Substitutions in a minibinder against a mycobacterial TPM domain

A tryptophan on a beta strand stands out at this site on a TPM domain-containing protein from Mycobacterium, with helices flanking its sheet. All structures here are models, and each verdict on binding is a prediction drawn from them, not a measurement.

Target: MTPAERVVIARAVTKLYNQRGIGLWVVYVKDFGGLTPAKWVENTMRANGFADTEAMLAVATETPEFSFRVPAAVSSGRVVAIEVIRRQRIEPAVSQREWTRAALAAAEGLANLSP

Starting binder, 87 residues: PSELERIARAGIREAAARASRPDDPLTYPLHLIPEVDEEGERIIAVAVAGLDASYEAVARFLAELHAFQKAHPRVRVNLFGPDDSSN

Folding the sequences together gives this model.
């Protein structure tokens, strides 16, 4: 991931927050230490009091695998649209080890949800 | 550097120090990206890059960064990127 790609991702996350009030955390690790991706994200967010407007994309780069957790305040009434983002945009990017594309898919996908 | 940039840099370094362990250290290059919020106020978007740490260290770092951002909402931490060795 290049410095320019980091800027593009940071701007996409900032734009999402400005447009929707959604705080997206983008996190990369080598592996989840035998935890499932969903379990790692759940433990991390719940134990530390993350707000109902905070989402997370966590990617284990060695596997590769990921979890894209969208809080109920965002996902209510939009479950299908969020699953489309996860399966059709994030999953292919992660499978091909395209970390920048995965992060942009999460941020842009949430920003483009219907009001 | 602006006062907000100084606060961001210091707060993130402190968060990393609190999350770091002697047997599980953090390495974290910072990229500060000035942005503007929906009200036209200046903010700092932070990309933390090249973080090479265990999943436990990253979870501790996220906890400290979350607490810092709650206290300083004009600093937004966006990214824990892999090293630039590939994709």
């Amino acid at each position: 991931m290049t410095p320019a790609e980091r800027v593009v991702i940071a701007r996409a996350v900032t734009k999402l927050y400005n447009q929707r009030g959604i705080g997206l955390w983008v996190v990369y690790v080598k592996d989840f230490g035998g935890l499932t991706p969903a379990k790692w994200v759940e433990n991390t967010m719940r134990a530390n009091g993350f707000a109902d407007t905070e989402a997370m994309l966590a990617v284990a780069t060695e596997t590769p695998e990921f979890s894209f957790r969208v809080p109920a305040a965002v996902s209510s009434g939009r479950v299908v649209a969020i699953e489309v983002i996860r399966r059709q945009r994030i999953e292919p990017a992660v499978s091909q080890r395209e970390w920048t594309r995965a992060a942009l898919a999460a941020a842009e996908g949430l920003a483009n949800l219907s009001p | 550097p602006s006062e907000l940039e100084r606060i961001a840099r210091a707060g993130i370094r402190e968060a990393a120090a609190r999350a770091s362990r002697p047997d599980d250290p953090l390495t974290y290059p910072l990229h500060l990206i000035p942005e503007v919020d929906e009200e036209g106020e200046r903010i700092i978007a932070v990309a933390v890059a090249g973080l090479d740490a265990s999943y436990e260290a990253v979870a501790r770092f996220l906890a400290e960064l979350h607490a810092f951002q709650k206290a300083h909402p004009r600093v937004r931490v966006n990214l824990f990127g892999p090293d630039d060795s590939s994709n």

The binder's second helix lies across target W25, V27 and W40. Its third strand pairs with the target backbone at V26, and its first strand meets target V7, R11 and T14. Every substitution is in the binder and is compared with the baseline, the best design so far.

Trial 1. H31Y/I33V ranks worse. On the first strand, tyrosine leans against target P3 and R6, where histidine only grazed R6. Valine keeps isoleucine's contact with target V7 and adds R11, while binder A59 leaves target W40. The local contacts do not explain the decline, and neither substitution is tested alone.

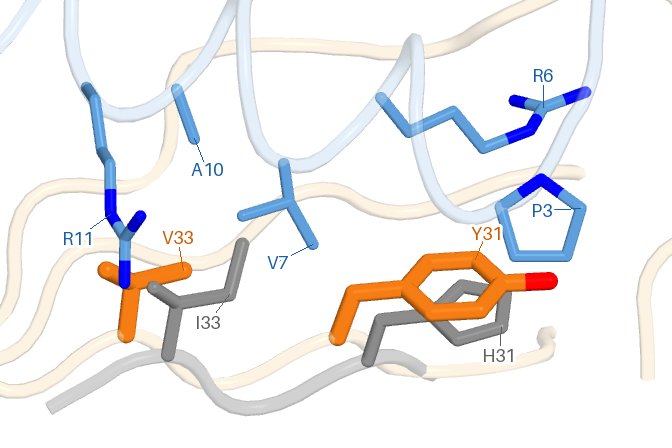
H31Y/I33V near target P3, R6, V7 and R11, with old side chains gray, new ones orange and target residues blue. The close-ups each come from a single predicted structure, whose polar contacts are dashed; some don't hold up in repeat predictions, and the text doesn't count them.

Trial 2. The predicted effect of H66G is negative. On the second helix, histidine rests against target W25 and F50 and hydrogen-bonds to E54, whereas glycine scarcely reaches the target. A new salt bridge from binder R76 to target E54 does not compensate. Losing the ring probably costs both fit and polar pairing, and glycine may loosen the helix.

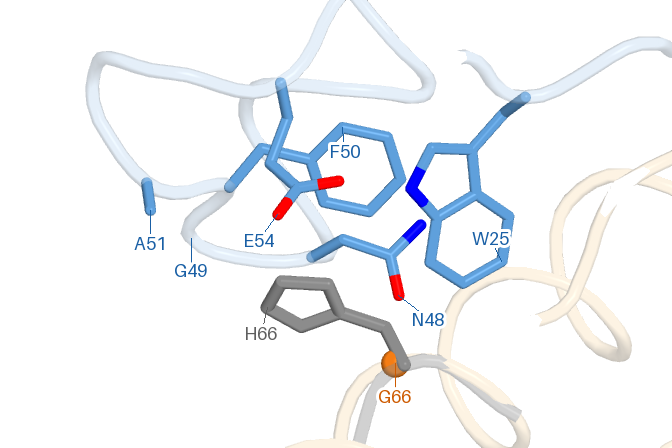
H66G beside target W25, F50 and E54.

Trial 3. H66M also ranks worse. Methionine preserves the contacts with target W25 and F50 and extends to N48 and G49, but the hydrogen bond to E54 is gone. Hydrophobic bulk alone seems a poor replacement for a polar ring.

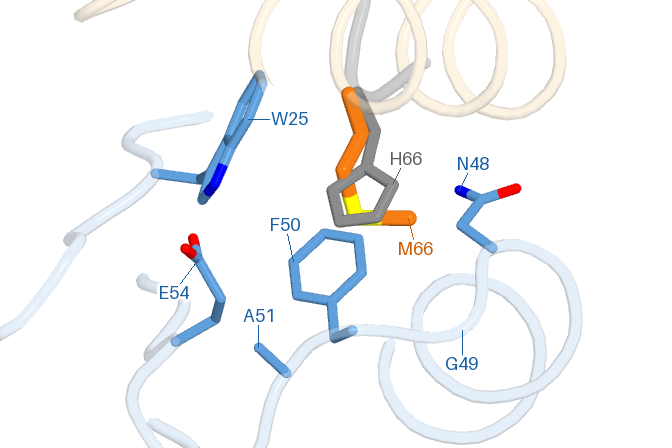
H66M among target W25, N48, F50 and E54.

Trial 4. N78L/F80R has a large negative predicted effect. Leucine spreads over target I9, A10, V13 and V26, yet both third-strand positions lose their backbone hydrogen bonds to V26. Arginine reaches target M1 and Y28 but brings its positive charge close to R6. Broken strand pairing and repulsion are both plausible causes.

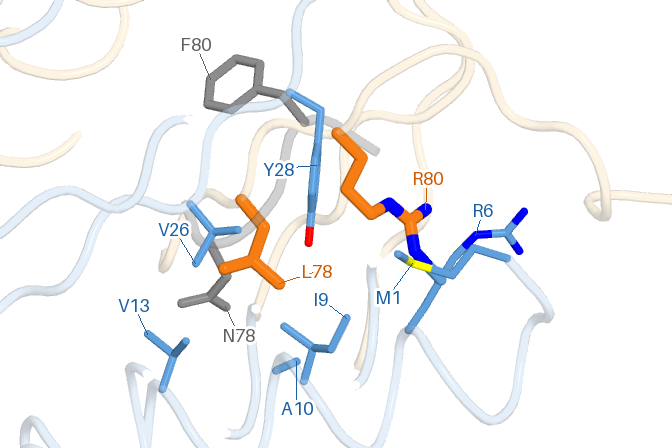
N78L/F80R near target R6, I9, V13, V26 and Y28.

Trial 5. With R76K, the design ranks worse. Lysine lies against target Y17 as arginine did, and binder D83 gains a salt bridge to target R6, so the contacts offer no clear reason. Arginine's flat guanidinium group may suit the aromatic ring better.

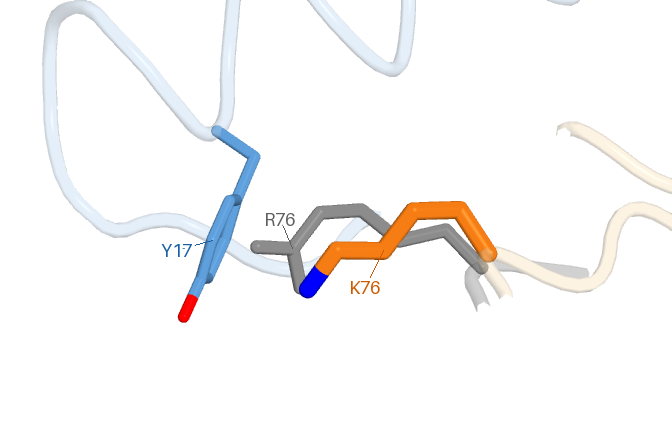
R76K next to target Y17.

Trial 6. E35R has a negative predicted effect. The first-strand glutamate touches target T14 and forms a salt bridge with R11. Arginine gives up both and puts a like charge near R11, which probably turns attraction into repulsion. Binder V36 also loses its backbone hydrogen bond to target N18.

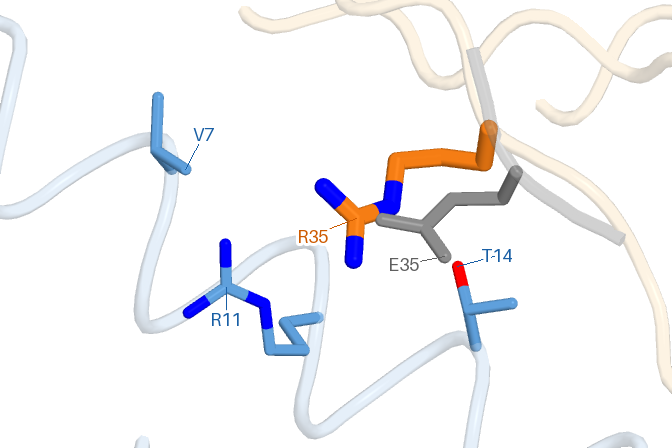
E35R facing target R11 and T14.

Trial 7. E39R/Y55H ranks better and becomes the baseline. Loop position 39 has no stable target contact with either residue. On the second helix, histidine keeps tyrosine's contacts with target F32, G33 and W40, adds V29, and hydrogen-bonds to W40 through its side chain instead of its backbone. Binder V58 and A59 lose touch with that tryptophan. The smaller ring's fit is the likelier source of the gain, although the substitutions are not separated.

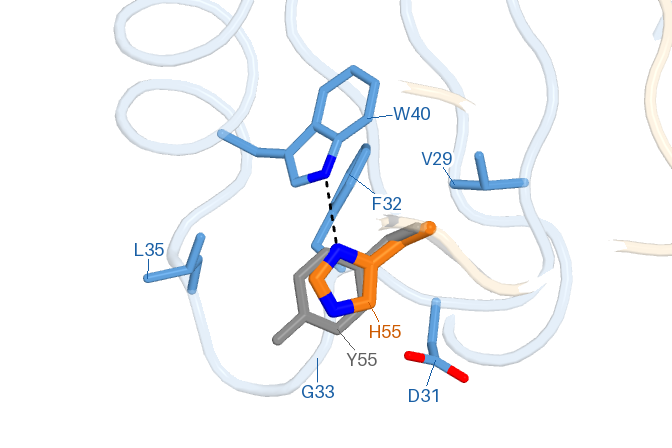
Y55H among target V29, F32, G33 and W40.

Trial 8. Q69I leaves the ranking about the same, and the baseline stands. Glutamine and isoleucine both lie against target W25, suggesting that this helix position does not depend on the amide.

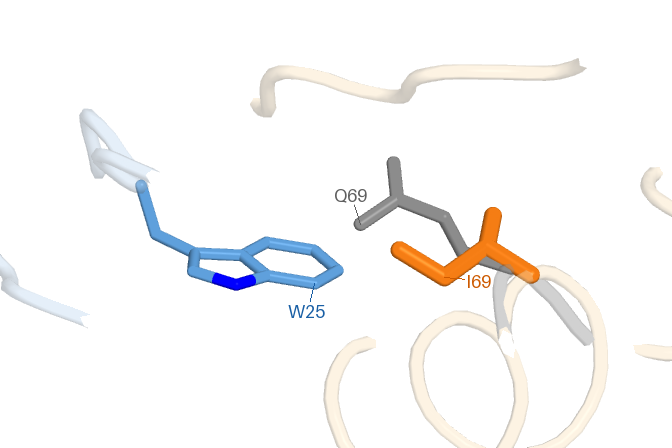
Q69I beside target W25.

Trial 9. For H66R, the predicted effect is negative. Arginine keeps target W25 and F50, forms a salt bridge with E54 and hydrogen-bonds to the N48 backbone. Elsewhere, binder D52, L62 and A63 lose their contacts with target K30, V27 and N48, respectively. Together with the glycine and methionine results, this suggests that histidine's compact shape matters as well as its reach to target E54.

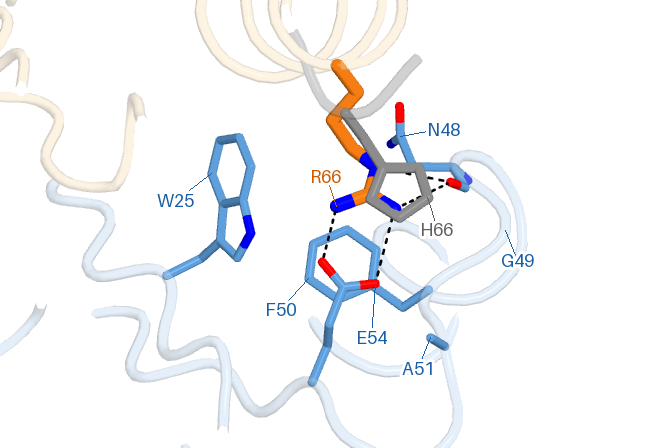
H66R near target W25, N48, F50 and E54.

Trial 10. F80V/D83Y is roughly neutral and is not kept. In the current baseline, binder F80 nestles among target M1, R6, I9, V26 and Y28. Valine trades this for backbone hydrogen bonds to V26 and Y28, while binder L79 takes up contact with target R6, V26 and Y28. Tyrosine at 83 drops the salt bridge to target R6 and finds no lasting partner. The strand's gains may offset its losses.

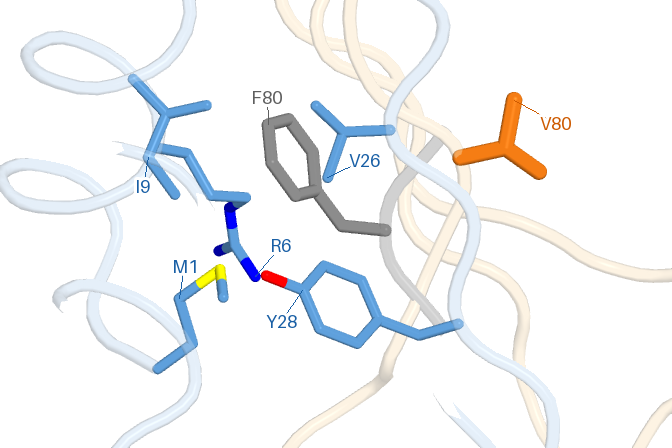
F80V near target R6, I9, V26 and Y28.

Trial 11. A63Y/L65W ranks far worse. Both larger residues keep their predecessors' partners, target N48 and W25 respectively, and position 63 adds a backbone hydrogen bond to N48. Farther away, binder F80 loses target M1, I9 and Y28 as L79 moves in. Added bulk on the helix may shift the binder, though neither ring can be blamed individually.

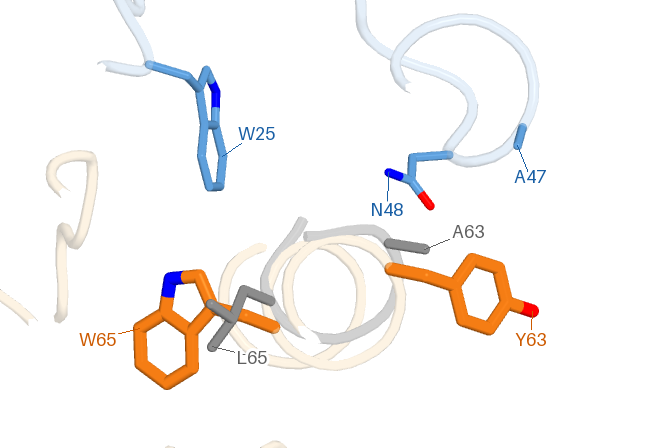
A63Y/L65W beside target W25 and N48.

Trial 12. G81Y makes little difference to the ranking, so glycine stays. Tyrosine reaches from the loop to target M1, I9, Y28 and W99, where glycine only brushed Y28. Binder F80 gives up target M1 and I9, so the new ring seems partly to take over surface already covered.

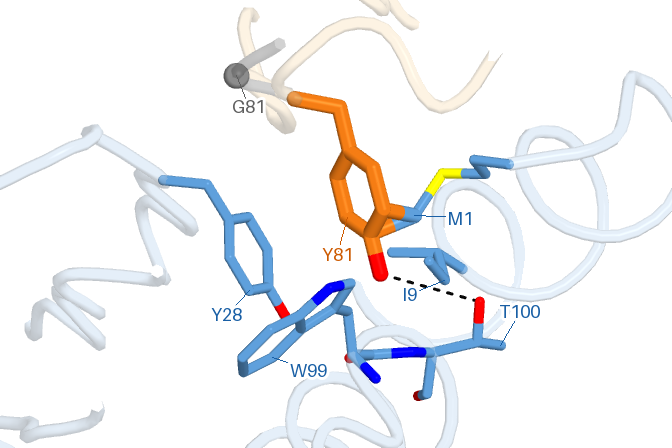
G81Y among target M1, I9, Y28 and W99.

Trial 13. R76E/F80W ranks worse. Glutamate leaves target Y17 and hydrogen-bonds to T14 instead, while tryptophan touches the same target residues as phenylalanine. Losing arginine may contribute, consistent with R76K, but the cost cannot be assigned to either substitution.

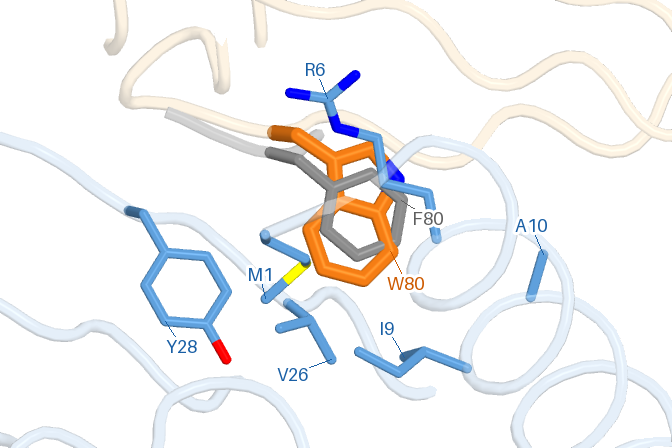
F80W near target M1, R6, I9, V26 and Y28.

Trial 14. The predicted effect of H55P/H66R is strongly negative. Proline retains target F32 and W40 but loses V29, G33 and the hydrogen bond to W40. Arginine makes the same contacts as in trial 9. Since H66R alone costs less on this baseline, proline probably adds to the penalty, through lost contacts or a strained helix.

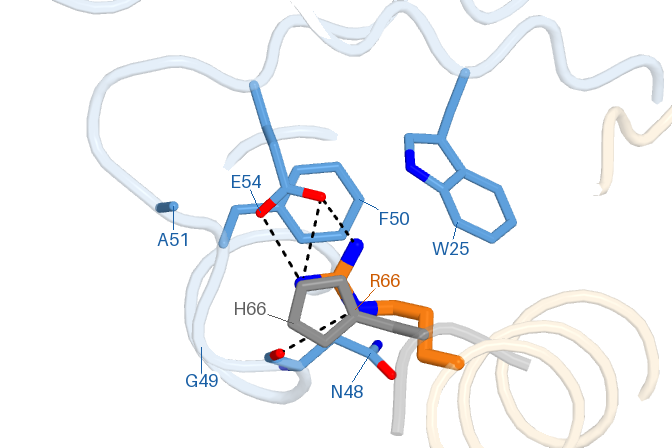
H66R beside target W25, N48, F50 and E54.

Trial 15. L51A ranks better and is carried forward. Leucine has no persistent target contact, whereas alanine's backbone hydrogen-bonds to target K30, and binder D52 loses its salt bridge to that lysine. On the second strand, binder I44 now meets target T14, and binder V46 and V48 meet target R6, while binder E38 leaves target N18. The smaller loop residue may let the binder settle differently.

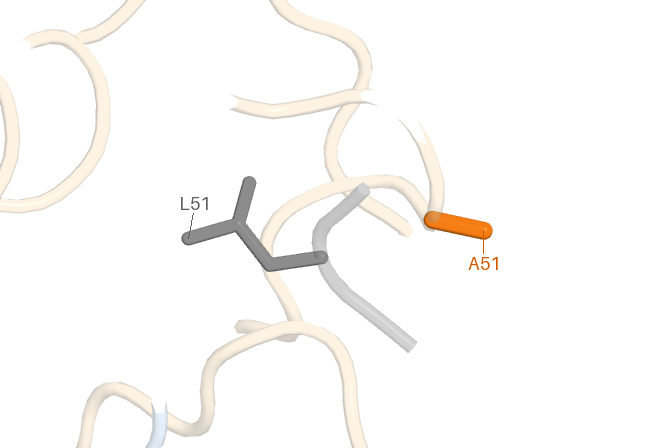
L51A, with the old binder laid onto the new pose and no target residue close enough to be drawn.

Trial 16. F80W on its own ranks worse. Phenylalanine sits against target M1, R6, I9 and Y28, but tryptophan only skims V26 and Y28, and binder A59 loses target W40. The larger ring appears harder to accommodate, which could also contribute in trial 13.

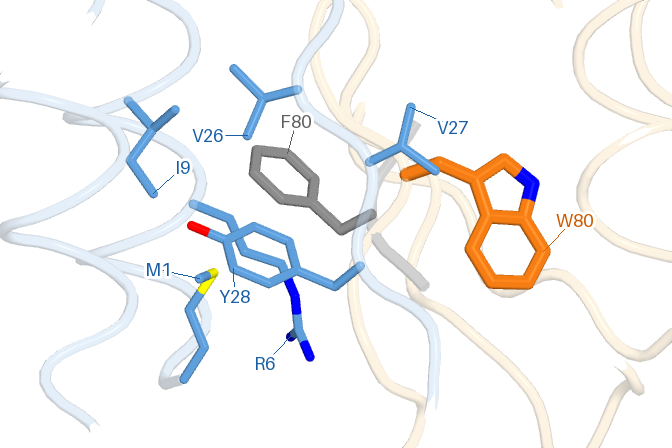
F80W near target R6, I9, V26 and Y28.

The best design combines E39R/L51A/Y55H. It ranks far better than the start, and its interface is predicted with confidence.

Final binder: PSELERIARAGIREAAARASRPDDPLTYPLHLIPEVDERGERIIAVAVAGADASHEAVARFLAELHAFQKAHPRVRVNLFGPDDSSN

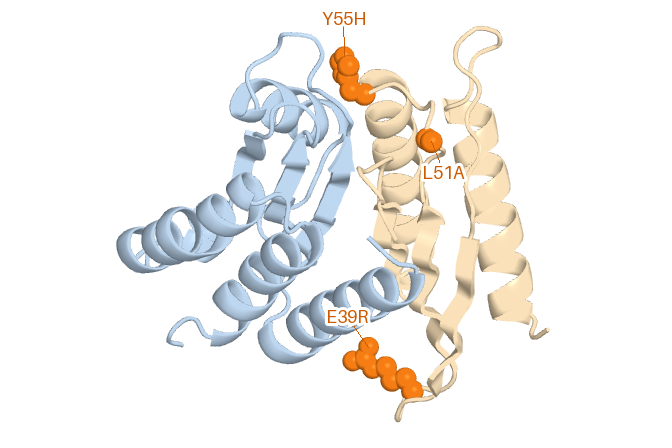
The final complex, with the target pale blue, the binder pale orange and side chains that differ from the start as orange spheres.

The predictions favor a helix carrying compact polar rings: binder H55 against target V29, F32 and W40, and binder H66 against target W25 and F50, hydrogen-bonded to E54. Between them, binder L62 covers hydrophobic target W25, V27, F50 and M56, although it is never varied. Binder position 69 accepts glutamine or isoleucine.

Along the strands, the models favor an acid at binder position 35 opposite target R11, arginine at 76 against target Y17, and backbone pairing with the target strand at V26 or Y28. Phenylalanine suits binder position 80, with valine tolerated alongside D83Y. In the loop, alanine is preferred to leucine at binder position 51.

The predictions argue against replacing binder H66, tryptophan at 80, proline at 55, paired bulky rings at 63 and 65, and positive charge near target R6 or R11, though the evidence on proline, the paired rings and R6 comes from combined substitutions. Added contacts alone are a poor guide here, as they often come with losses elsewhere on the interface.